User: What surface does this 92-residue minibinder cover on its target, a bacterial 2-iminobutanoate/2-iminopropanoate deaminase?

Target: MTIERLAGDARGRSRAVAYEGRVYTVATAADTTLDIAGQTAQTLAVIDRNLTDCGSNRTRILSATVYLVDITRKSEMDSVWNDWIGPDNWPQRACVGAALHGDTVVEITIVAAR

Starting binder: REPDSVMVEPGLVAIFYRFSSKEAVRREGERALEDLRELVRRTEFARVNVRAIIPAGKKPWVLFYLYNRSLSREEAEELARAAIRVAEREIR

Computed backbone of the complex, before any changes:
């Protein structure tokens, strides 16, 4: 089976990788001046693009891990996620606190079926 | 009015609006989304996916995003300018 890699702008990593019916991707917001709601929204838009480019979509997400700089603001991220994911096809998900680079307040990594 | 944030990359345009009032978000957001769908349908951008995050609850923001892997940076910049002009007719 061939590993398919979609290049992004970052050195040393791909914006998405597909292998054996699975898509792997991660995103953060481009505009880190936004609050957690705005950064989450941009992150999810990038994820939609990356999944679509690999022949997947948000209804096929298997697993998500959400990293937040401030875990006490989880509900603000959740409100964006819940509007985006909709009423069906919920993945398993972890949400944990972590230090993130610069002014990034949320980072989301995704595994989806193709 | 102008967006609070615009992200433009090859293959992706994202336009973020924050509102002072929650009451207009859904109405103006849905109108703008429809206008954005019409914009791409009527132009060379018909291949572009148009999505939005429009809060079901009373949250004071909306995100529109337009994406297709074939959009060059130049095309994404052109699309962003057109999309902003369209969205600002509805977003007050």
């Amino acid at each position: 089976m061939t590993i398919e890699r979609l290049a992004g702008d970052a050195r040393g990593r791909s914006r998405a990788v597909a292998y054996e019916g699975r898509v792997y991707t991660v995103a953060t917001a481009a505009d880190t001046t936004l609050d957690i709601a705005g950064q989450t929204a941009q992150t999810l838009a990038v994820i939609d693009r990356n999944l679509t480019d690999c022949g997947s979509n948000r209804t096929r997400i298997l697993s998500a891990t959400v990293y937040l700089v401030d875990i006490t603001r989880k509900s603000e991220m959740d409100s964006v996620w819940n509007d985006w994911i909709g009423p069906d096809n919920w993945p398993q998900r972890a949400c944990v606190g972590a230090a993130l680079h610069g002014d990034t307040v949320v980072e989301i990594t995704i595994v989806a079926a193709r | 009015r102008e967006p609070d944030s615009v992200m433009v990359e090859p293959g992706l345009v994202a336009i973020f609006y924050r509102f002072s009032s929650k009451e207009a978000v859904r109405r103006e957001g849905e109108r703008a989304l429809e206008d954005l769908r019409e914009l791409v349908r009527r132009t060379e951008f018909a291949r572009v996916n148009v999505r939005a995050i429009i809060p079901a609850g009373k949250k004071p923001w909306v995100l529109f995003y337009l994406y297709n892997r074939s959009l060059s940076r130049e095309e994404a910049e052109e699309l962003a300018r057109a999309a902003i002009r369209v969205a600002e007719r509805e977003i007050r």

Reply: It lays a four-stranded sheet across a mostly helical face. The target's A37, G38, A41, A45, V80 and W84 form a nonpolar patch, bordered by charged residues such as D31, D35, D48, R49, R58 and D83. All structures and binding outcomes here are computed predictions, not measurements.

User: Each trial starts from the best design so far, the incumbent. What does the binder mutation P55->H do?

Reply: Predicted affinity increases, and this variant becomes the incumbent. Proline, on the third strand, only grazes the target's D83, whereas histidine hydrogen-bonds to it. That bond may help, but so may removing proline, which generally suits strands poorly.

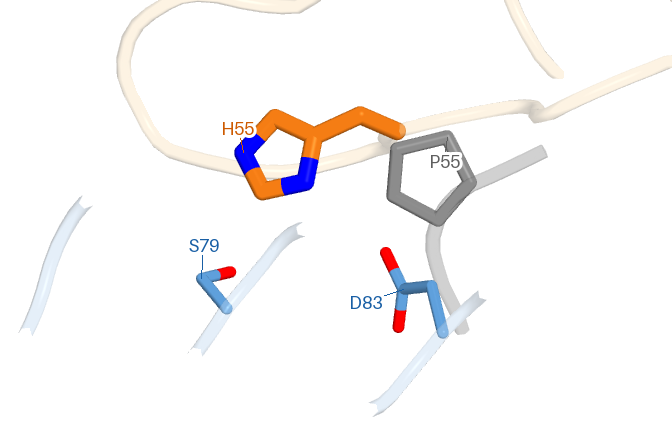
P55->H beside target S79 and D83, with the old side chain gray, the new one orange and target residues blue. Only one of the repeated predictions is pictured each time, with dashes for its possible hydrogen bonds; the discussion ignores those that don't recur across predictions.

User: And R51->Y, on the same strand?

Reply: It scores below the incumbent. Arginine sits near the target's R58, positive beside positive, while tyrosine packs against R58 and hydrogen-bonds to it. That looks favorable, so the contacts don't explain the decline.

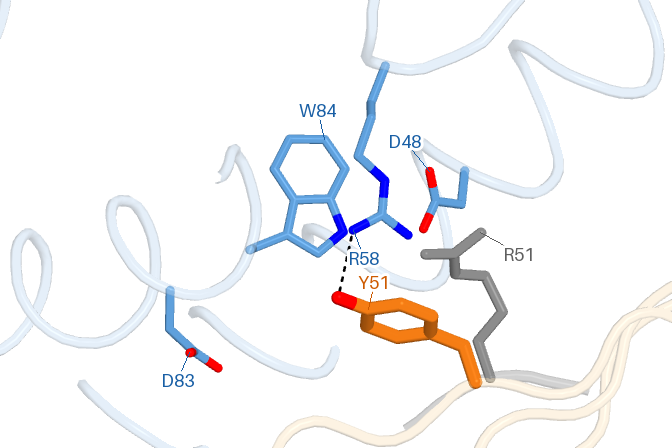
R51->Y with target D48, R58, D83 and W84.

User: What comes of I54->V?

Reply: Predicted affinity is about the same, so isoleucine stays. Either side chain merely brushes the target's D83 from the third strand. The binder's H55 loses its hydrogen bond to D83 at no evident cost, which suggests that bond is dispensable.

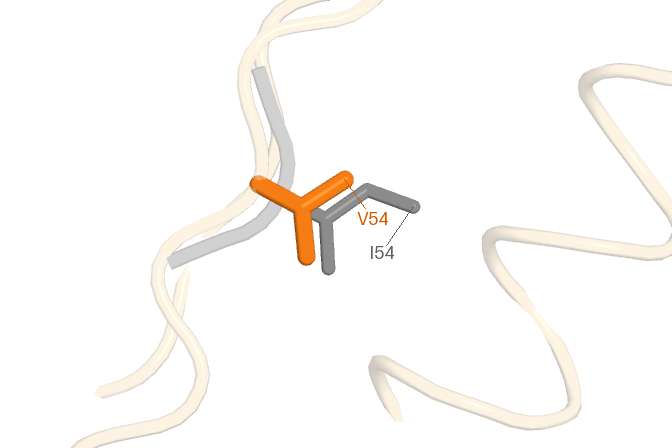
The binder mutation I54->V in close-up.

User: How about Y67->H, on the fourth strand?

Reply: It scores level with the incumbent and is not kept. The smaller ring still lies against the target's R49 and T52 but no longer against D48. Elsewhere, binder R51 gains a hydrogen bond to target T52, and binder W61 loses contact with target A37. These changes may offset one another.

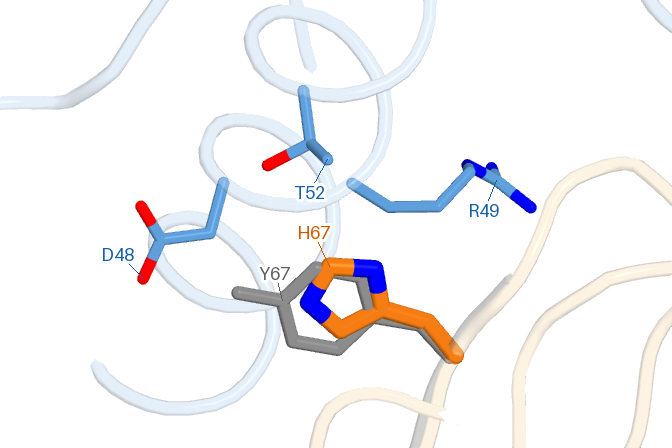
Y67->H with target D48, R49 and T52.

User: What happens with G11->A?

Reply: Predicted affinity decreases sharply, so glycine stays. Both residues make only glancing contact with the target's R49, which leaves the drop unexplained. Position 11 lies in the loop joining the binder's first two strands, and that turn may need backbone angles that glycine adopts far more easily than alanine.

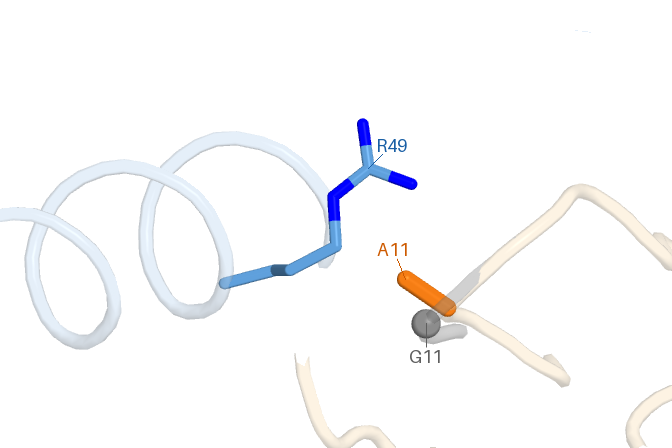
G11->A beside target R49.

User: And R73->L, in the binder's second helix?

Reply: Predicted binding hardly changes, and the incumbent stands. Arginine forms a salt bridge with the target's D9, while leucine makes no lasting contact. The bridge lies outside the main patch and seems to contribute little, as is common for charge pairs exposed to water.

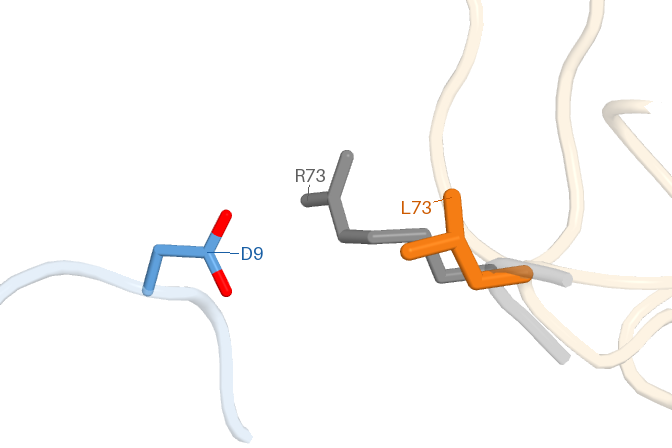
R73->L with target D9.

User: What does M7->T do on the first strand?

Reply: It scores about even, so methionine remains. Methionine reaches the target's A30, Q42 and V46; the shorter threonine reaches only A30. Either the extra reach matters little, or threonine's preference for strands makes up for it.

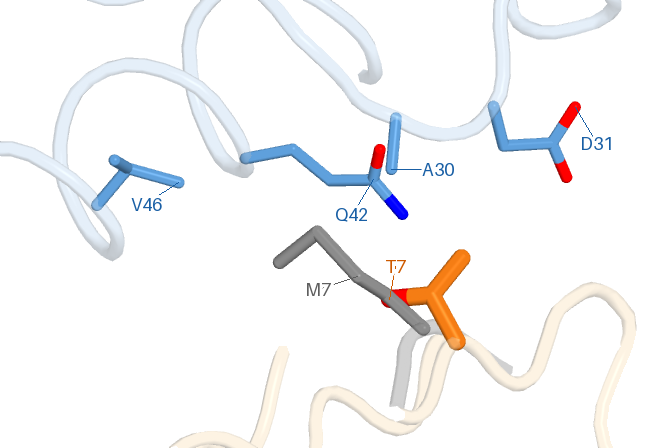
M7->T with target A30, D31, Q42 and V46.

User: What about R51->W/H55->R together?

Reply: The pair is predicted to bind much more weakly and is dropped. Tryptophan finds no stable partner, and position 55 trades its hydrogen bond to the target's D83 for one to S79. Although binder S5 gains packing against target D31, the center loosens: the binder's I53, W61 and Y65 lose their respective contacts with target A41, A37 and W84. This trial alone cannot divide the blame.

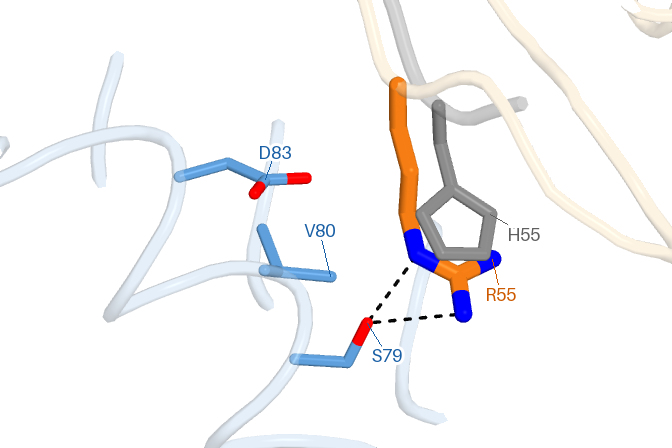
H55->R with target S79, V80 and D83.

User: And R51->W by itself?

Reply: The modelled interface deteriorates, though less than with the pair, suggesting that H55->R adds harm in that combination. Tryptophan now rests against the target's R58, but the binder's S5, M7 and H55 lose their respective contacts with target L34, Q42 and D83. Given the tyrosine result, a bulky ring probably fits poorly here. Arginine stays.

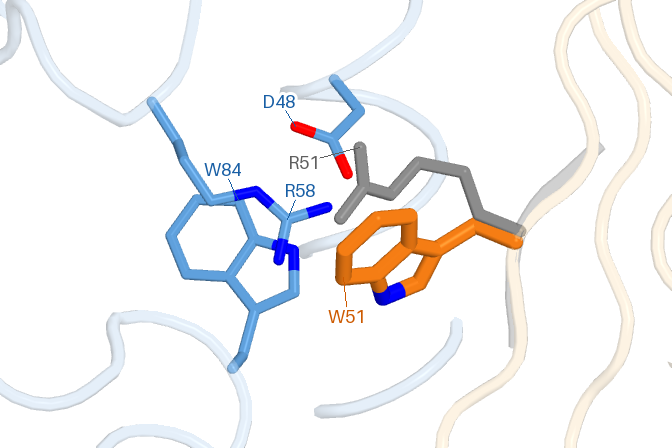
R51->W with target D48, R58 and W84.

User: How does R73->K fare?

Reply: Predicted affinity holds steady, and the incumbent is unchanged. Lysine keeps the positive charge but not the salt bridge to the target's D9. As with leucine, losing that bridge has no apparent cost.

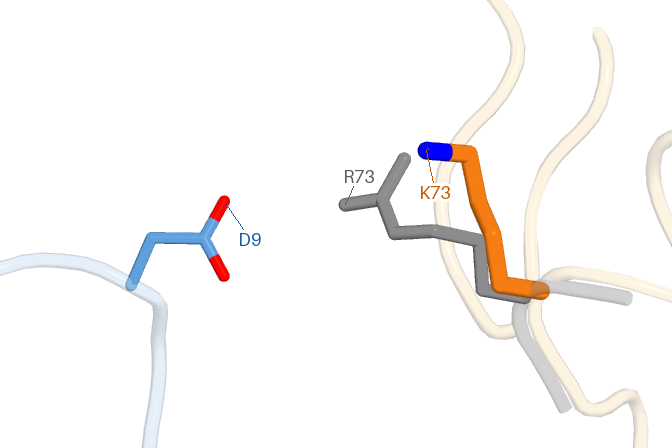
R73->K with target D9.

User: What is the result of L12->E/W61->M?

Reply: It scores below the incumbent, so neither mutation is kept. On the second strand, leucine's packing against the target's V46 and R49 gives way to a salt bridge with R49, while the binder's E9 loses its own bridge to that arginine. On the fourth strand, methionine retains target A41 and V80 but misses A37.

The whole binder also shifts. Its R51 picks up target D48 and T52, and its I53 picks up L44, while its S5 and M7 lose packing on target L34 and Q42. Giving up nonpolar cover merely to exchange salt bridges may be a poor trade, but neither mutation is isolated.

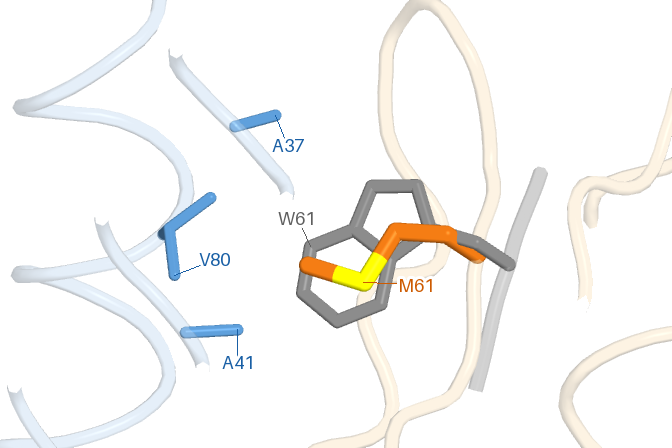
W61->M with target A37, A41 and V80.

User: What about R51->T?

Reply: It roughly ties with the incumbent and is not adopted. Threonine removes the positive charge beside the target's R58 and scarcely reaches that residue. The repulsion therefore appears minor, and this position seems to tolerate a small side chain better than an aromatic one.

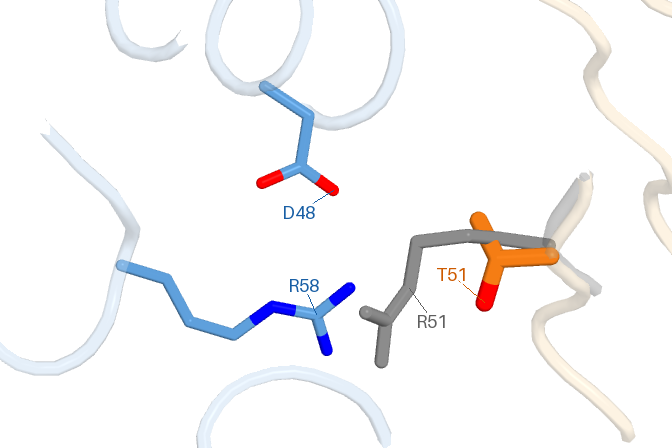
R51->T with target D48 and R58.

User: And S5->W, on the first strand?

Reply: The modelled interface deteriorates badly, so serine stays. Serine hydrogen-bonds to the target's D31 and Q42 and touches L34. Tryptophan lies against L34 and Q42 but makes neither bond, and the binder's F16 loses its hold on target L34 and G38. The large ring probably wedges apart a closely fitting region.

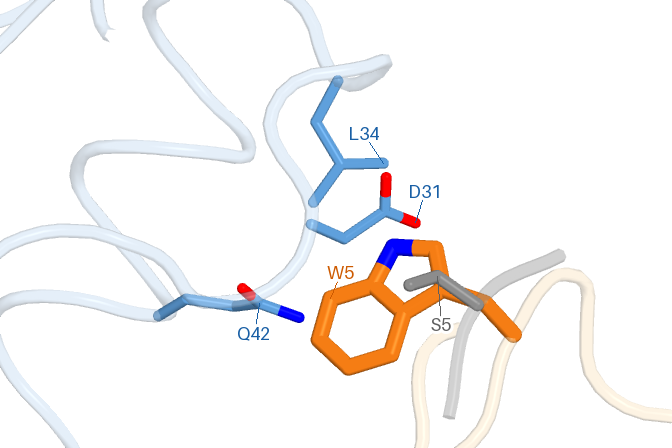
S5->W with target D31, L34 and Q42.

User: What does Y65->R do?

Reply: Predicted affinity decreases steeply, and the mutation is rejected. From the fourth strand, tyrosine packs against the target's A45 and D48 and hydrogen-bonds to D48, R58 and W84. The arginine variant cannot be placed reliably on the target, so its contacts are unknown. Plausibly, a flexible cation cannot replace a rigid ring that covers nonpolar surface while positioning a hydroxyl.

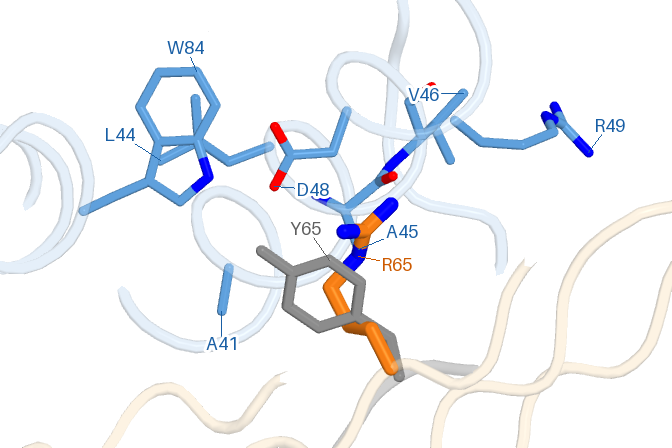
Y65->R laid onto the incumbent's pose, with target A41, L44, A45, V46, D48, R49 and W84.

User: How does M7->V/A14->Q compare?

Reply: It is predicted to bind more tightly and becomes the incumbent, carrying H55 along. Valine keeps only the target's A30, giving up Q42 and V46. Glutamine, on the second strand, packs against Q42, where alanine has no consistent contact. Meanwhile binder L12 loses target V46, and binder H55 and Y65 lose hydrogen bonds to target D83 and W84, respectively. Glutamine may fill space that methionine vacates, but the credit belongs to the pair.

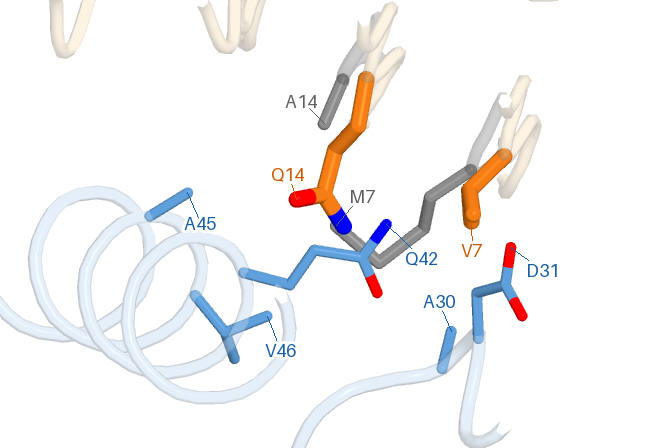
M7->V/A14->Q with target A30, D31, Q42, A45 and V46.

User: What happens with W61->F?

Reply: The modelled interface improves, and phenylalanine is carried forward. It covers the same target residues as tryptophan: A37, A41 and V80. Binder H55 now packs against target S79 and V80, and binder R18 regains the salt bridge to target D35 seen in the starting design. The smaller ring may let the sheet settle closer.

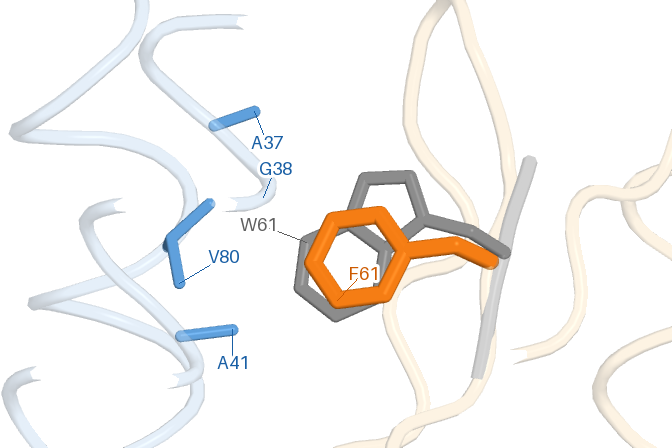
W61->F with target A37, G38, A41 and V80.

User: And H55->W?

Reply: Predicted affinity is essentially unchanged, so histidine stays. Tryptophan keeps the packing against the target's S79 and V80, adds A37, and hydrogen-bonds to S79 instead of D83. Binder F61 gains target G38 but loses V80, so the two rings may simply be redistributing the same patch.

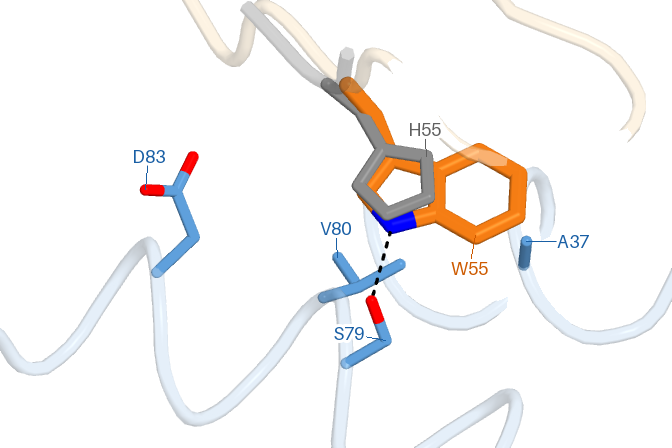
H55->W with target A37, S79, V80 and D83.

User: Which design is best overall?

Reply: The one carrying M7->V/A14->Q/P55->H/W61->F. It scores far above the start, and its interface is predicted with confidence.

Final binder: REPDSVVVEPGLVQIFYRFSSKEAVRREGERALEDLRELVRRTEFARVNVRAIIHAGKKPFVLFYLYNRSLSREEAEELARAAIRVAEREIR

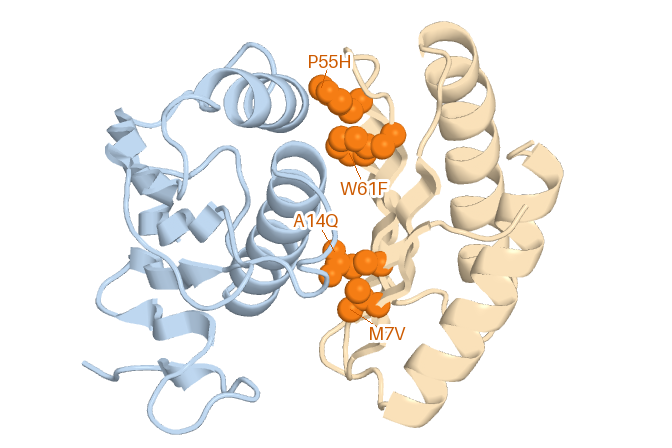
The final complex, with the target pale blue, the binder pale orange and side chains that differ from the start as orange spheres.

User: What does this target want from a binder?

Reply: The predictions favor a sheet with closely fitting nonpolar side chains at its center. The binder's I53, F61 and L63 surround target A41, and its F16 covers target L34 and G38. Phenylalanine is preferred to tryptophan at binder position 61, while tyrosine at 65 supplies both packing and hydrogen bonds to target D48 and R58.

Around the rim, they favor a small hydrogen-bonding residue at binder position 5, valine at 7 paired with glutamine at 14, and histidine or tryptophan at 55. The binder's E9 and R18 complement the charges of target R49 and D35, although no trial tests them directly.

They argue against replacing the binder's G11, putting arginine at 65, or placing bulky rings at 5 or 51. Binder position 73 tolerates losing its salt bridge, and extra contacts at 51 bring no predicted benefit, so judge each side chain by how the surrounding interface fits as well as by what it touches.